Mutating a minibinder against an Actinomycetes DUF4232 domain-containing protein

The target is a DUF4232 domain-containing protein from Actinomycetes.

Target sequence: MTADLQVSVTPDQGSAGHIGYLIGFTNTGQQSCSMFGYPGVSVVGGGNGTQIGQAADRHDWAHARVVVAPGATVTAGLLAVNIGDNGGPLADLCKVVDADGYRIYPPGNTAAAYVPQRNMKACSSDTHWLQVYPVTSRPLGH

Starting binder sequence: PDRLLLRLTDAEGNVADLEFVRDENGNYGINVTTQPVRVTNVATGRSETWLVLIPESLDDDDPAFIAALREAGQVIHDEFIASQ

A model of the two together, with the target as the first chain:
């Protein structure tokens, strides 16, 4: 359950034109929990949790059914187009604005966690710029 | 030994075998924190693969490591059987 999970977002290795992140889900409860599939990932801003732009697309990838023991962490990869201050490879298809952080739904959960990010930029337009991978035990190298 | 086998039974008598497989580095999984397990319904022969994530603080030579695998295995057993 989301209440028994600590969610983190940390830098990871990206690819050309993209910045990579690992979303971590740490079981802070006293019982093992199972997970399968994709987290929901959105960017929020405006100081009020308003979604900015498009939620992350689901990158087609091998799925694993996992059980996370108390104290253990499972991860999912997140790739963002490197939009910089002016859209980067997306140019004016990405209307860059300031953002506050991520809103993340663990797989199979309807309650979200908020992960703040300093100096965050986001695409506010309808252009898709985020991709998320299903939860896995291993770091994704992209 | 390259494998660990657990045979688990639920309260209704359903039996599943869980087989944990060591990787090329001698760990169960990518490292001691990630343990692939093949779960098989003994009655039907149906099987699938799950992953068990173990905290880094728990070494694989600790008796608590096997206890953690059994506890996680019971979760896998119950959900796998329920999905049949």
């Amino acid at each position: 359950m989301t209440a028994d999970l600590q969610v983190s977002v940390t830098p990871d290795q990206g690819s050309a034109g993209h910045i990579g992140y690992l979303i971590g889900f740490t079981n802070t409860g006293q019982q093992s929990c199972s997970m399968f599939g994709y987290p929901g990932v959105s960017v929020v801003g405006g100081g009020n949790g308003t979604q900015i732009g498009q939620a992350a697309d689901r990158h087609d990838w091998a799925h694993a059914r996992v059980v996370v023991a108390p104290g253990a962490t499972v991860t999912a990869g997140l790739l963002a187009v490197n939009i910089g201050d002016n859209g980067g490879p997306l140019a004016d298809l990405c209307k860059v604005v300031d953002a506050d952080g991520y809103r993340i739904y663990p797989p199979g959960n309807t309650a979200a966690a908020y992960v703040p990010q300093r100096n965050m930029k986001a695409c506010s337009s309808d252009t898709h710029w985020l991709q998320v991978y299903p939860v896995t035990s291993r770091p994704l190298g992209h | 030994p390259d494998r660990l086998l657990l045979r688990l039974t639920d309260a209704e008598g359903n039996v599943a075998d869980l087989e944990f497989v060591r990787d090329e580095n001698g760990n169960y999984g990518i490292n001691v924190t990630t343990q692939p397990v093949r779960v098989t319904n003994v009655a039907t022969g149906r099987s699938e693969t799950w992953l068990v994530l173990i905290p880094e603080s728990l070494d694989d030579d600790d008796p608590a490591f096997i206890a953690a695998l059994r506890e996680a295995g019971q979760v896998i057993h119950d959900e796998f059987i329920a999905s049949q």

Every structure and binding outcome described here comes from computation, and none has been measured.

Round 1 introduces P36I/V39I into the third strand of the starting binder, and predicted binding is greatly improved. Neither position keeps a steady contact with the target, before or after. The gains appear in a binder loop, where Y28 now packs against target T136, and I30 both rests on target T73 and forms a backbone hydrogen bond with it. Binder L53 loses its packing against target V68. Isoleucine suits a strand much better than proline, which lacks a backbone NH, so the pair may steady the fold and help position the loop, though their separate effects are unknown. This variant becomes the incumbent, the design on which new mutations are made and against which they are judged.

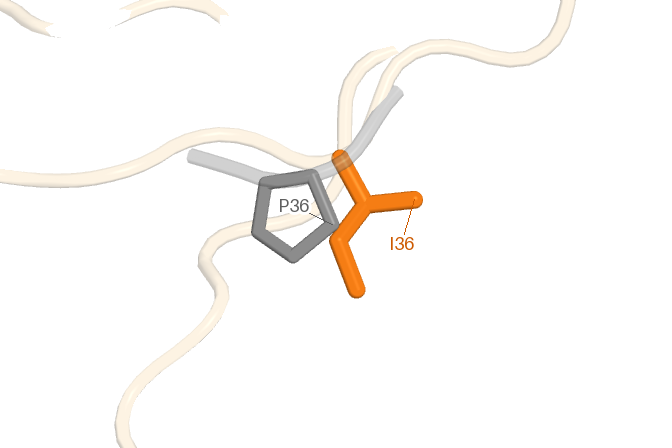
P36I in close-up, with the old side chain gray and the new one orange; target residues, blue in these views, are too distant to appear here. Only one of the repeated predictions is pictured each time, with dashes for its possible hydrogen bonds; a bond that most other predictions lack is treated as absent in the text.

In round 2, P55R/E71D is predicted to be neutral. P55, in the binder's fourth strand, lies against target G71 and A72, and arginine keeps only the contact with G71. E71, in the binder's helix, packs against target S32 and hydrogen bonds to it, including to its backbone. Aspartate has the same charge but is one carbon shorter, and it makes no steady contact. These interactions appear dispensable, and the incumbent stays.

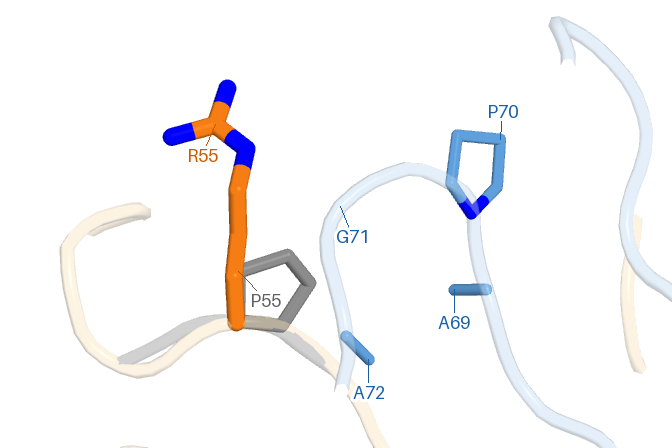
P55R beside target A69, P70, G71 and A72.

Round 3 tries Y28R/A72R, which scores far below the incumbent. In the incumbent, loop residue Y28 rests on target T136, and the binder's helical A72 sits against target V67. Both become long, charged arginines, and the variant has no reliably predicted binding arrangement, so its contacts cannot be read. Arginine could be hard to fit where a lone methyl group meets a valine, but the loss of the tyrosine may also matter. Both mutations are dropped.

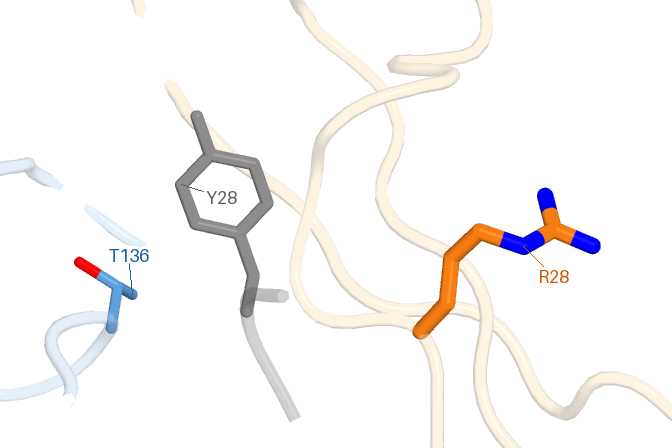
Y28R near target T136, with the variant overlaid on the incumbent's pose.

With Y28N/I30Q in round 4, predicted binding is essentially unchanged. Binder N28 gives up the tyrosine's packing on target T136, but hydrogen bonds to target T75 and the backbone of S137, and lies against S137, R138 and P139. Binder Q30 still packs on target T73 and T75, although the backbone hydrogen bond with T73 is gone. Binder N25 also gains a backbone hydrogen bond to target R138. This threonine- and serine-bearing surface seems to accept polar amides about as readily as the larger or more hydrophobic originals. The incumbent is retained.

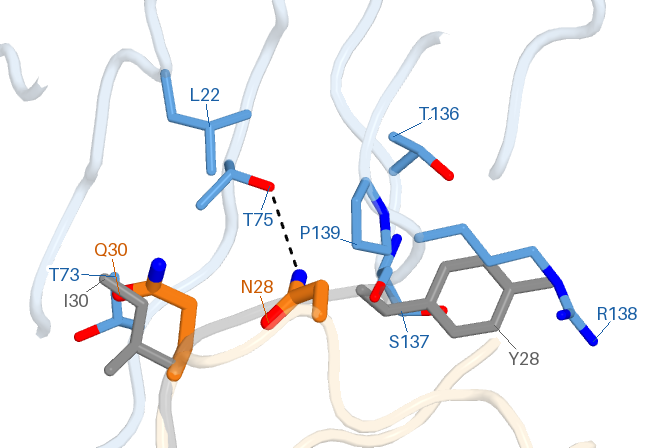
Y28N/I30Q among target T73, T75 and T136 to P139, with the old binder overlaid on the new pose.

Round 5 combines E48D/A72V/I76K and is predicted to be strongly deleterious. E48, in the binder's fourth strand, only grazes target R65, while binder A72 and I76, a helical turn apart, both pack against target V67. No dependable model of the new complex emerges. Valine adds a branch close to the helix backbone, and lysine brings a charge to a hydrophobic contact, so either could disturb the fit around that target valine. The variant is set aside.

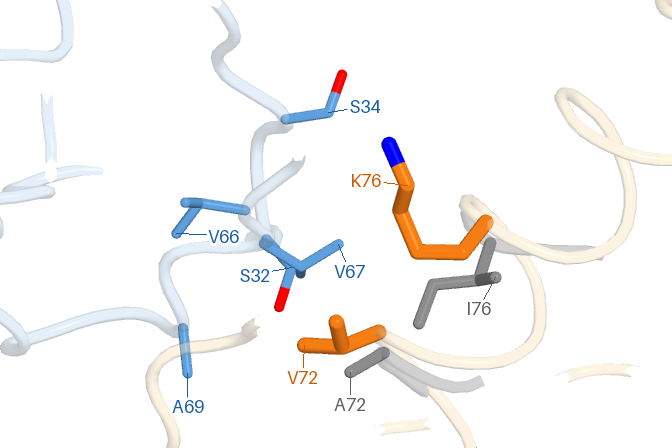
I76K and A72V near target S32, S34, V66, V67 and A69, with the variant overlaid on the incumbent's pose.

The round 6 variant, I54L/A72Q, is predicted to bind much worse. Binder I54, in the fourth strand, has only glancing contact with target A69 and A72, and leucine is a conservative replacement. Glutamine at binder position 72 is a bigger departure, placing a longer, polar side chain where alanine meets target V67. That makes it the likelier cause, although the new complex is too uncertain to confirm this. Neither mutation is kept.

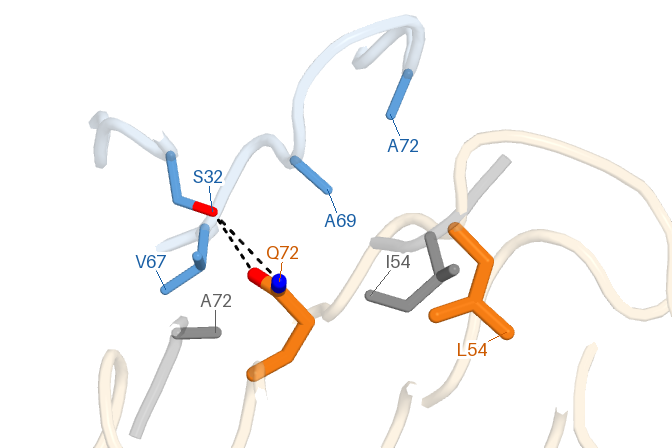
A72Q and I54L with target S32, V67, A69 and A72.

E71N/A72F, in round 7, scores far below the incumbent and yields no trustworthy placement of the binder. The glutamate that hydrogen bonds to target S32 becomes a shorter, neutral amide, and the alanine facing target V67 becomes an aromatic ring. Round 2 lost the S32 contacts at no evident cost, which points toward the phenylalanine. It is hydrophobic enough to suit a valine, so its size may be the difficulty. The incumbent stands.

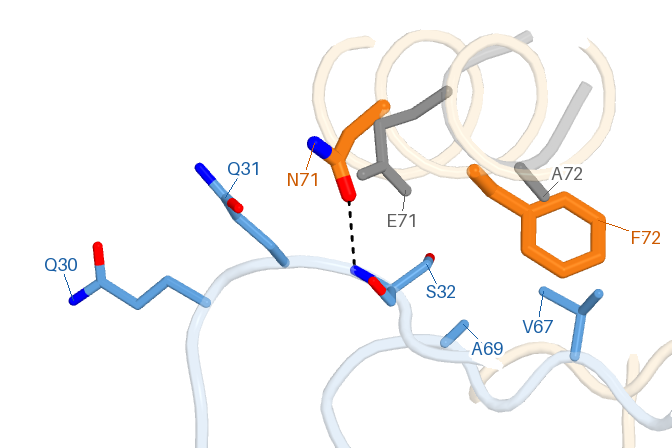
E71N and A72F near target Q30, Q31, S32, V67 and A69.

Round 8 makes E48V/E71A/A72L, and predicted binding is sharply reduced. The first two mutations remove the binder's acidic groups near target R65 and S32, and the third puts leucine against target V67. The binder cannot be placed with confidence. Leucine is both nonpolar and comfortable in helices, so if position 72 is responsible, lack of room is a plausible reason. All three are discarded.

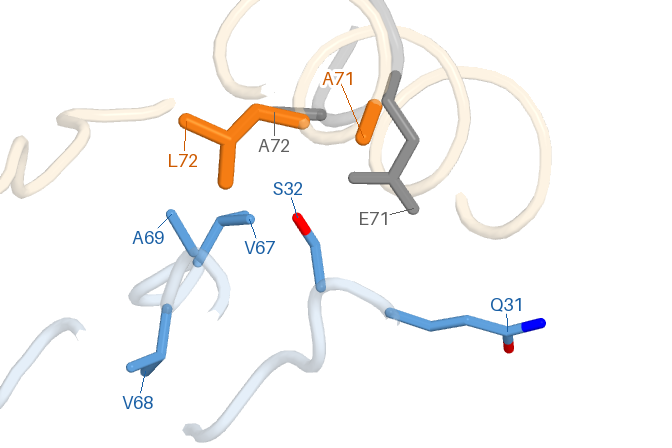
A72L and E71A beside target Q31, S32, V67, V68 and A69.

In round 9, L53Y/A72L/V75S is predicted to be highly deleterious. L53 has a double role in the binder's fourth strand: its backbone hydrogen bonds with target V67 and A69, and its side chain packs on target V66 and V74. Tyrosine brings a larger ring and a hydroxyl to those valines. Binder V75, in the helix, only brushes target S32, S34 and V67, and serine makes it smaller and polar. With A72L also present and no credible complex to inspect, the loss cannot be assigned to one mutation. The incumbent is kept.

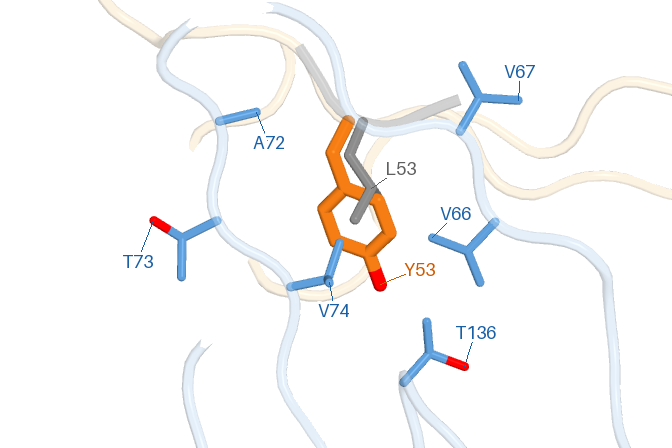
L53Y with target V66, V67, A72, T73, V74 and T136.

Round 10 tests G29P/I30A/V52F, a variant predicted to bind far worse. In the fourth strand, binder F52 packs on target V67 and A69, where valine made only slight contact with V67. The loop, however, pulls away. Binder G29 lay lightly along target T73 to T75, and I30 packed on both threonines and paired its backbone with T73, but neither P29 nor A30 holds a steady contact. Binder Y28, V32 and A72 also lose their packing on target T136, A72 and V67, respectively. Proline may deny the loop a shape that glycine allows, and the phenylalanine may displace the helix from target V67. The variant is not adopted.

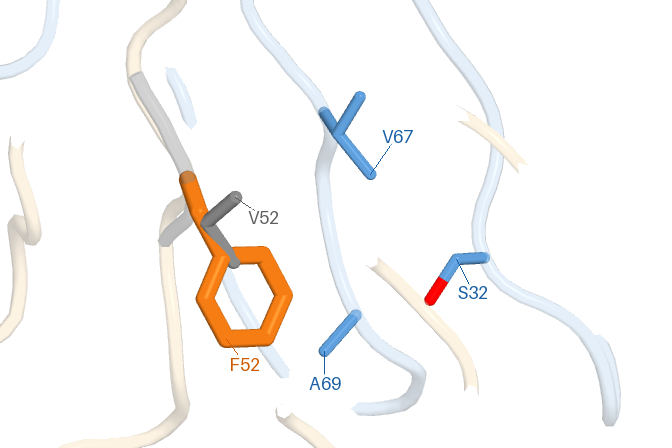
V52F next to target S32, V67 and A69.

V32M/E48D/L53I scores below the incumbent in round 11. Binder D48 forms a salt bridge with target R65, which glutamate scarcely reached. Binder I53 keeps the leucine's backbone hydrogen bonds and its packing on target V66 and V74, and adds target A72. In the third strand, though, binder V32 had packed on that same alanine, and methionine makes no steady contact. Binder Y28 also leaves target T136, and I30 loses its packing and backbone bond with target T73. The new salt bridge apparently does not make up for the loosened loop, and the incumbent remains.

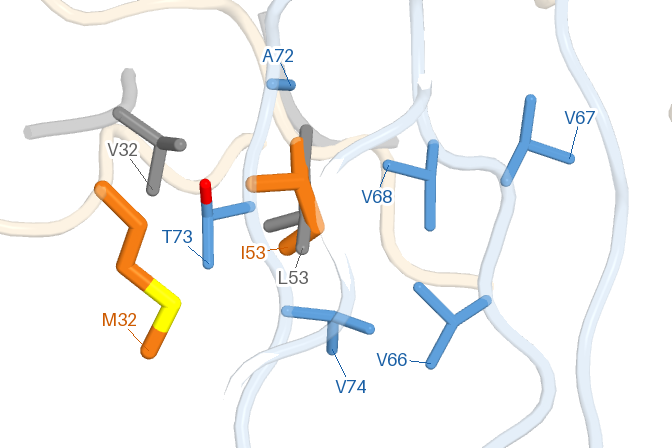
L53I and V32M near target V66, V67, V68, A72, T73 and V74.

For V32A/L53Q, in round 12, predicted binding is reduced. The smaller alanine at binder position 32 no longer holds a contact with target A72. Binder Q53 preserves the backbone bonds with target V67 and A69 and packs on target A72 and V74, but gives up V66, a poor partner for a polar amide. The binder shifts on the target, and the same Y28 and I30 contacts disappear as in round 11. Positions 32 and 53 may help set the loop in place, but both rounds change them together, so their roles cannot be separated. The pair is not carried forward.

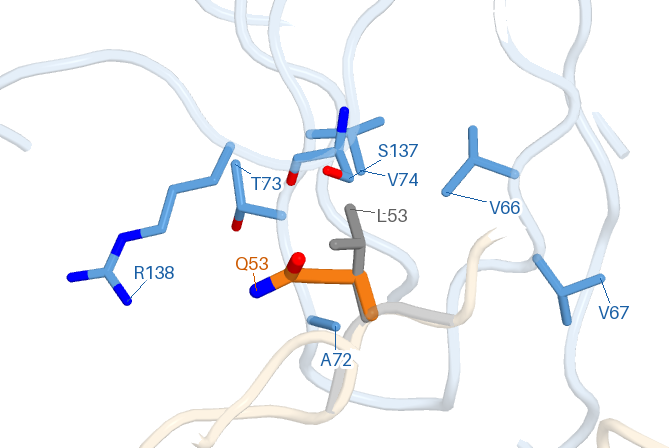
L53Q with target V66, V67, A72, T73, V74, S137 and R138.

Round 13 brings N27W/L53F/P55I, which scores far below the incumbent. Before the change, binder loop residue N27 packs on target R138, L53 on target V66 and V74, and P55 on target G71 and A72. All three become larger hydrophobic residues, and the resulting complex is too poorly defined to give contacts. As in round 9, an aromatic ring at position 53 may crowd the target's valines, although it again comes with other mutations. The incumbent holds.

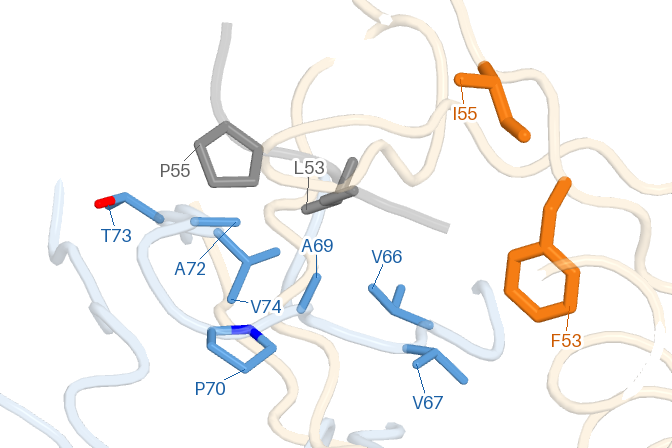
L53F and P55I near target V66, V67, A69, P70, A72 and V74, with the variant overlaid on the incumbent's pose.

E48V/A72Y, in round 14, is predicted to be strongly deleterious. Valine removes the binder's charge near target R65, a marginal contact, while tyrosine replaces the small alanine against target V67. Again no reliable complex is predicted. Charged, polar, aliphatic and aromatic replacements for binder A72 have now all accompanied large losses. None was made alone, but all are bigger than alanine, which suggests a tight space between the helix and the target. Both mutations are left behind.

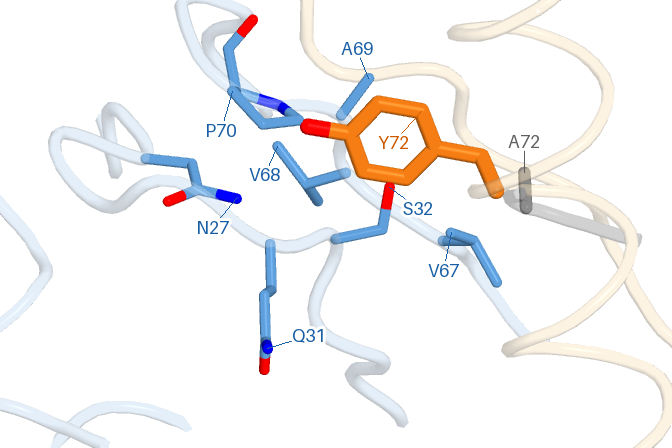
A72Y among target N27, Q31, S32 and V67 to P70, with the variant overlaid on the incumbent's pose.

Round 15 makes P1M/T49E/I54V, and predicted binding is improved. The binder's first residue has no steady target contact in either form. In the fourth strand, T49 grazed target R65, and E49 makes no lasting contact despite its complementary charge. V54 skims target A69 and A72 just as isoleucine did. The new interaction lies elsewhere, in a hydrogen bond from the backbone of binder G29 to target R138. The contacts at the mutated sites do not explain the gain, and no single mutation can be credited. All three are carried into the new incumbent.

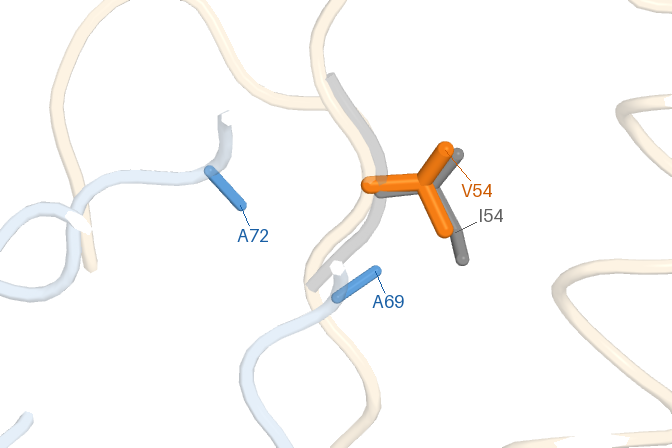
I54V beside target A69 and A72.

In round 16, E71D/E79K scores about level with the new incumbent. Binder D71 loses the hydrogen bonds to target S32 and only brushes it. Farther along the helix, K79 reverses the charge of E79 and trades its hydrogen bond to target S34 for a faint contact. Binder W50 gains packing on target V66. Together with round 2, this suggests that the helix's bonds to these serines contribute little. The incumbent is unchanged.

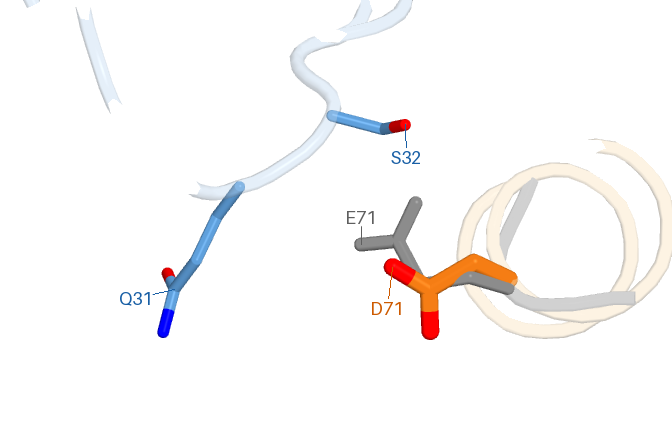
E71D near target Q31 and S32.

The best design overall is the round 15 variant, which carries P1M/P36I/V39I/T49E/I54V. It has a confidently modelled interface and is predicted to bind far better than the starting binder.

Final binder sequence: MDRLLLRLTDAEGNVADLEFVRDENGNYGINVTTQIVRITNVATGRSEEWLVLVPESLDDDDPAFIAALREAGQVIHDEFIASQ

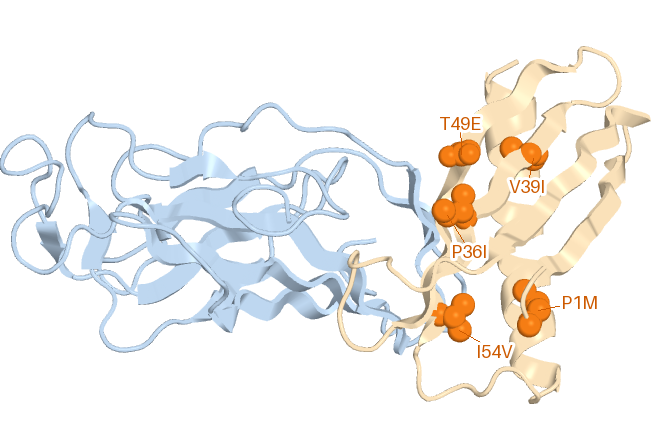
The whole final complex, with the target pale blue, the binder pale orange and the side chains that differ from the start shown as orange spheres.

Against this target, the predictions favor a binder that pairs its backbone with two target strands. Binder L51 and L53 hydrogen bond along target R65, V67 and A69, while the loop residues Y28 and I30 pair with target T75 and T73. Hydrophobic side chains support this pairing: binder W50 lies on target S34, R65 and V67, L51 on target A64, V66 and T136, and L53 on target V66 and V74. The favored choices are leucine at 53, valine at 32 against target A72, and a small alanine at 72 with a nonpolar isoleucine at 76 against target V67. The loop also holds target R138 through N27 and the backbone of G29, and it tolerates polar amides at 28 and 30.

The predictions argue against enlarging binder A72, placing an aromatic ring at 53, or making changes that pull the loop off target T73 and T136, though all of this evidence comes from combined mutations. Hydrogen bonds to target S32 and S34 appear optional, and an added salt bridge to target R65 does not guarantee a gain. Both predicted improvements come from positions that touch the target little or not at all, and both bring new loop contacts, so the residues that support the interface deserve as much attention as those within it.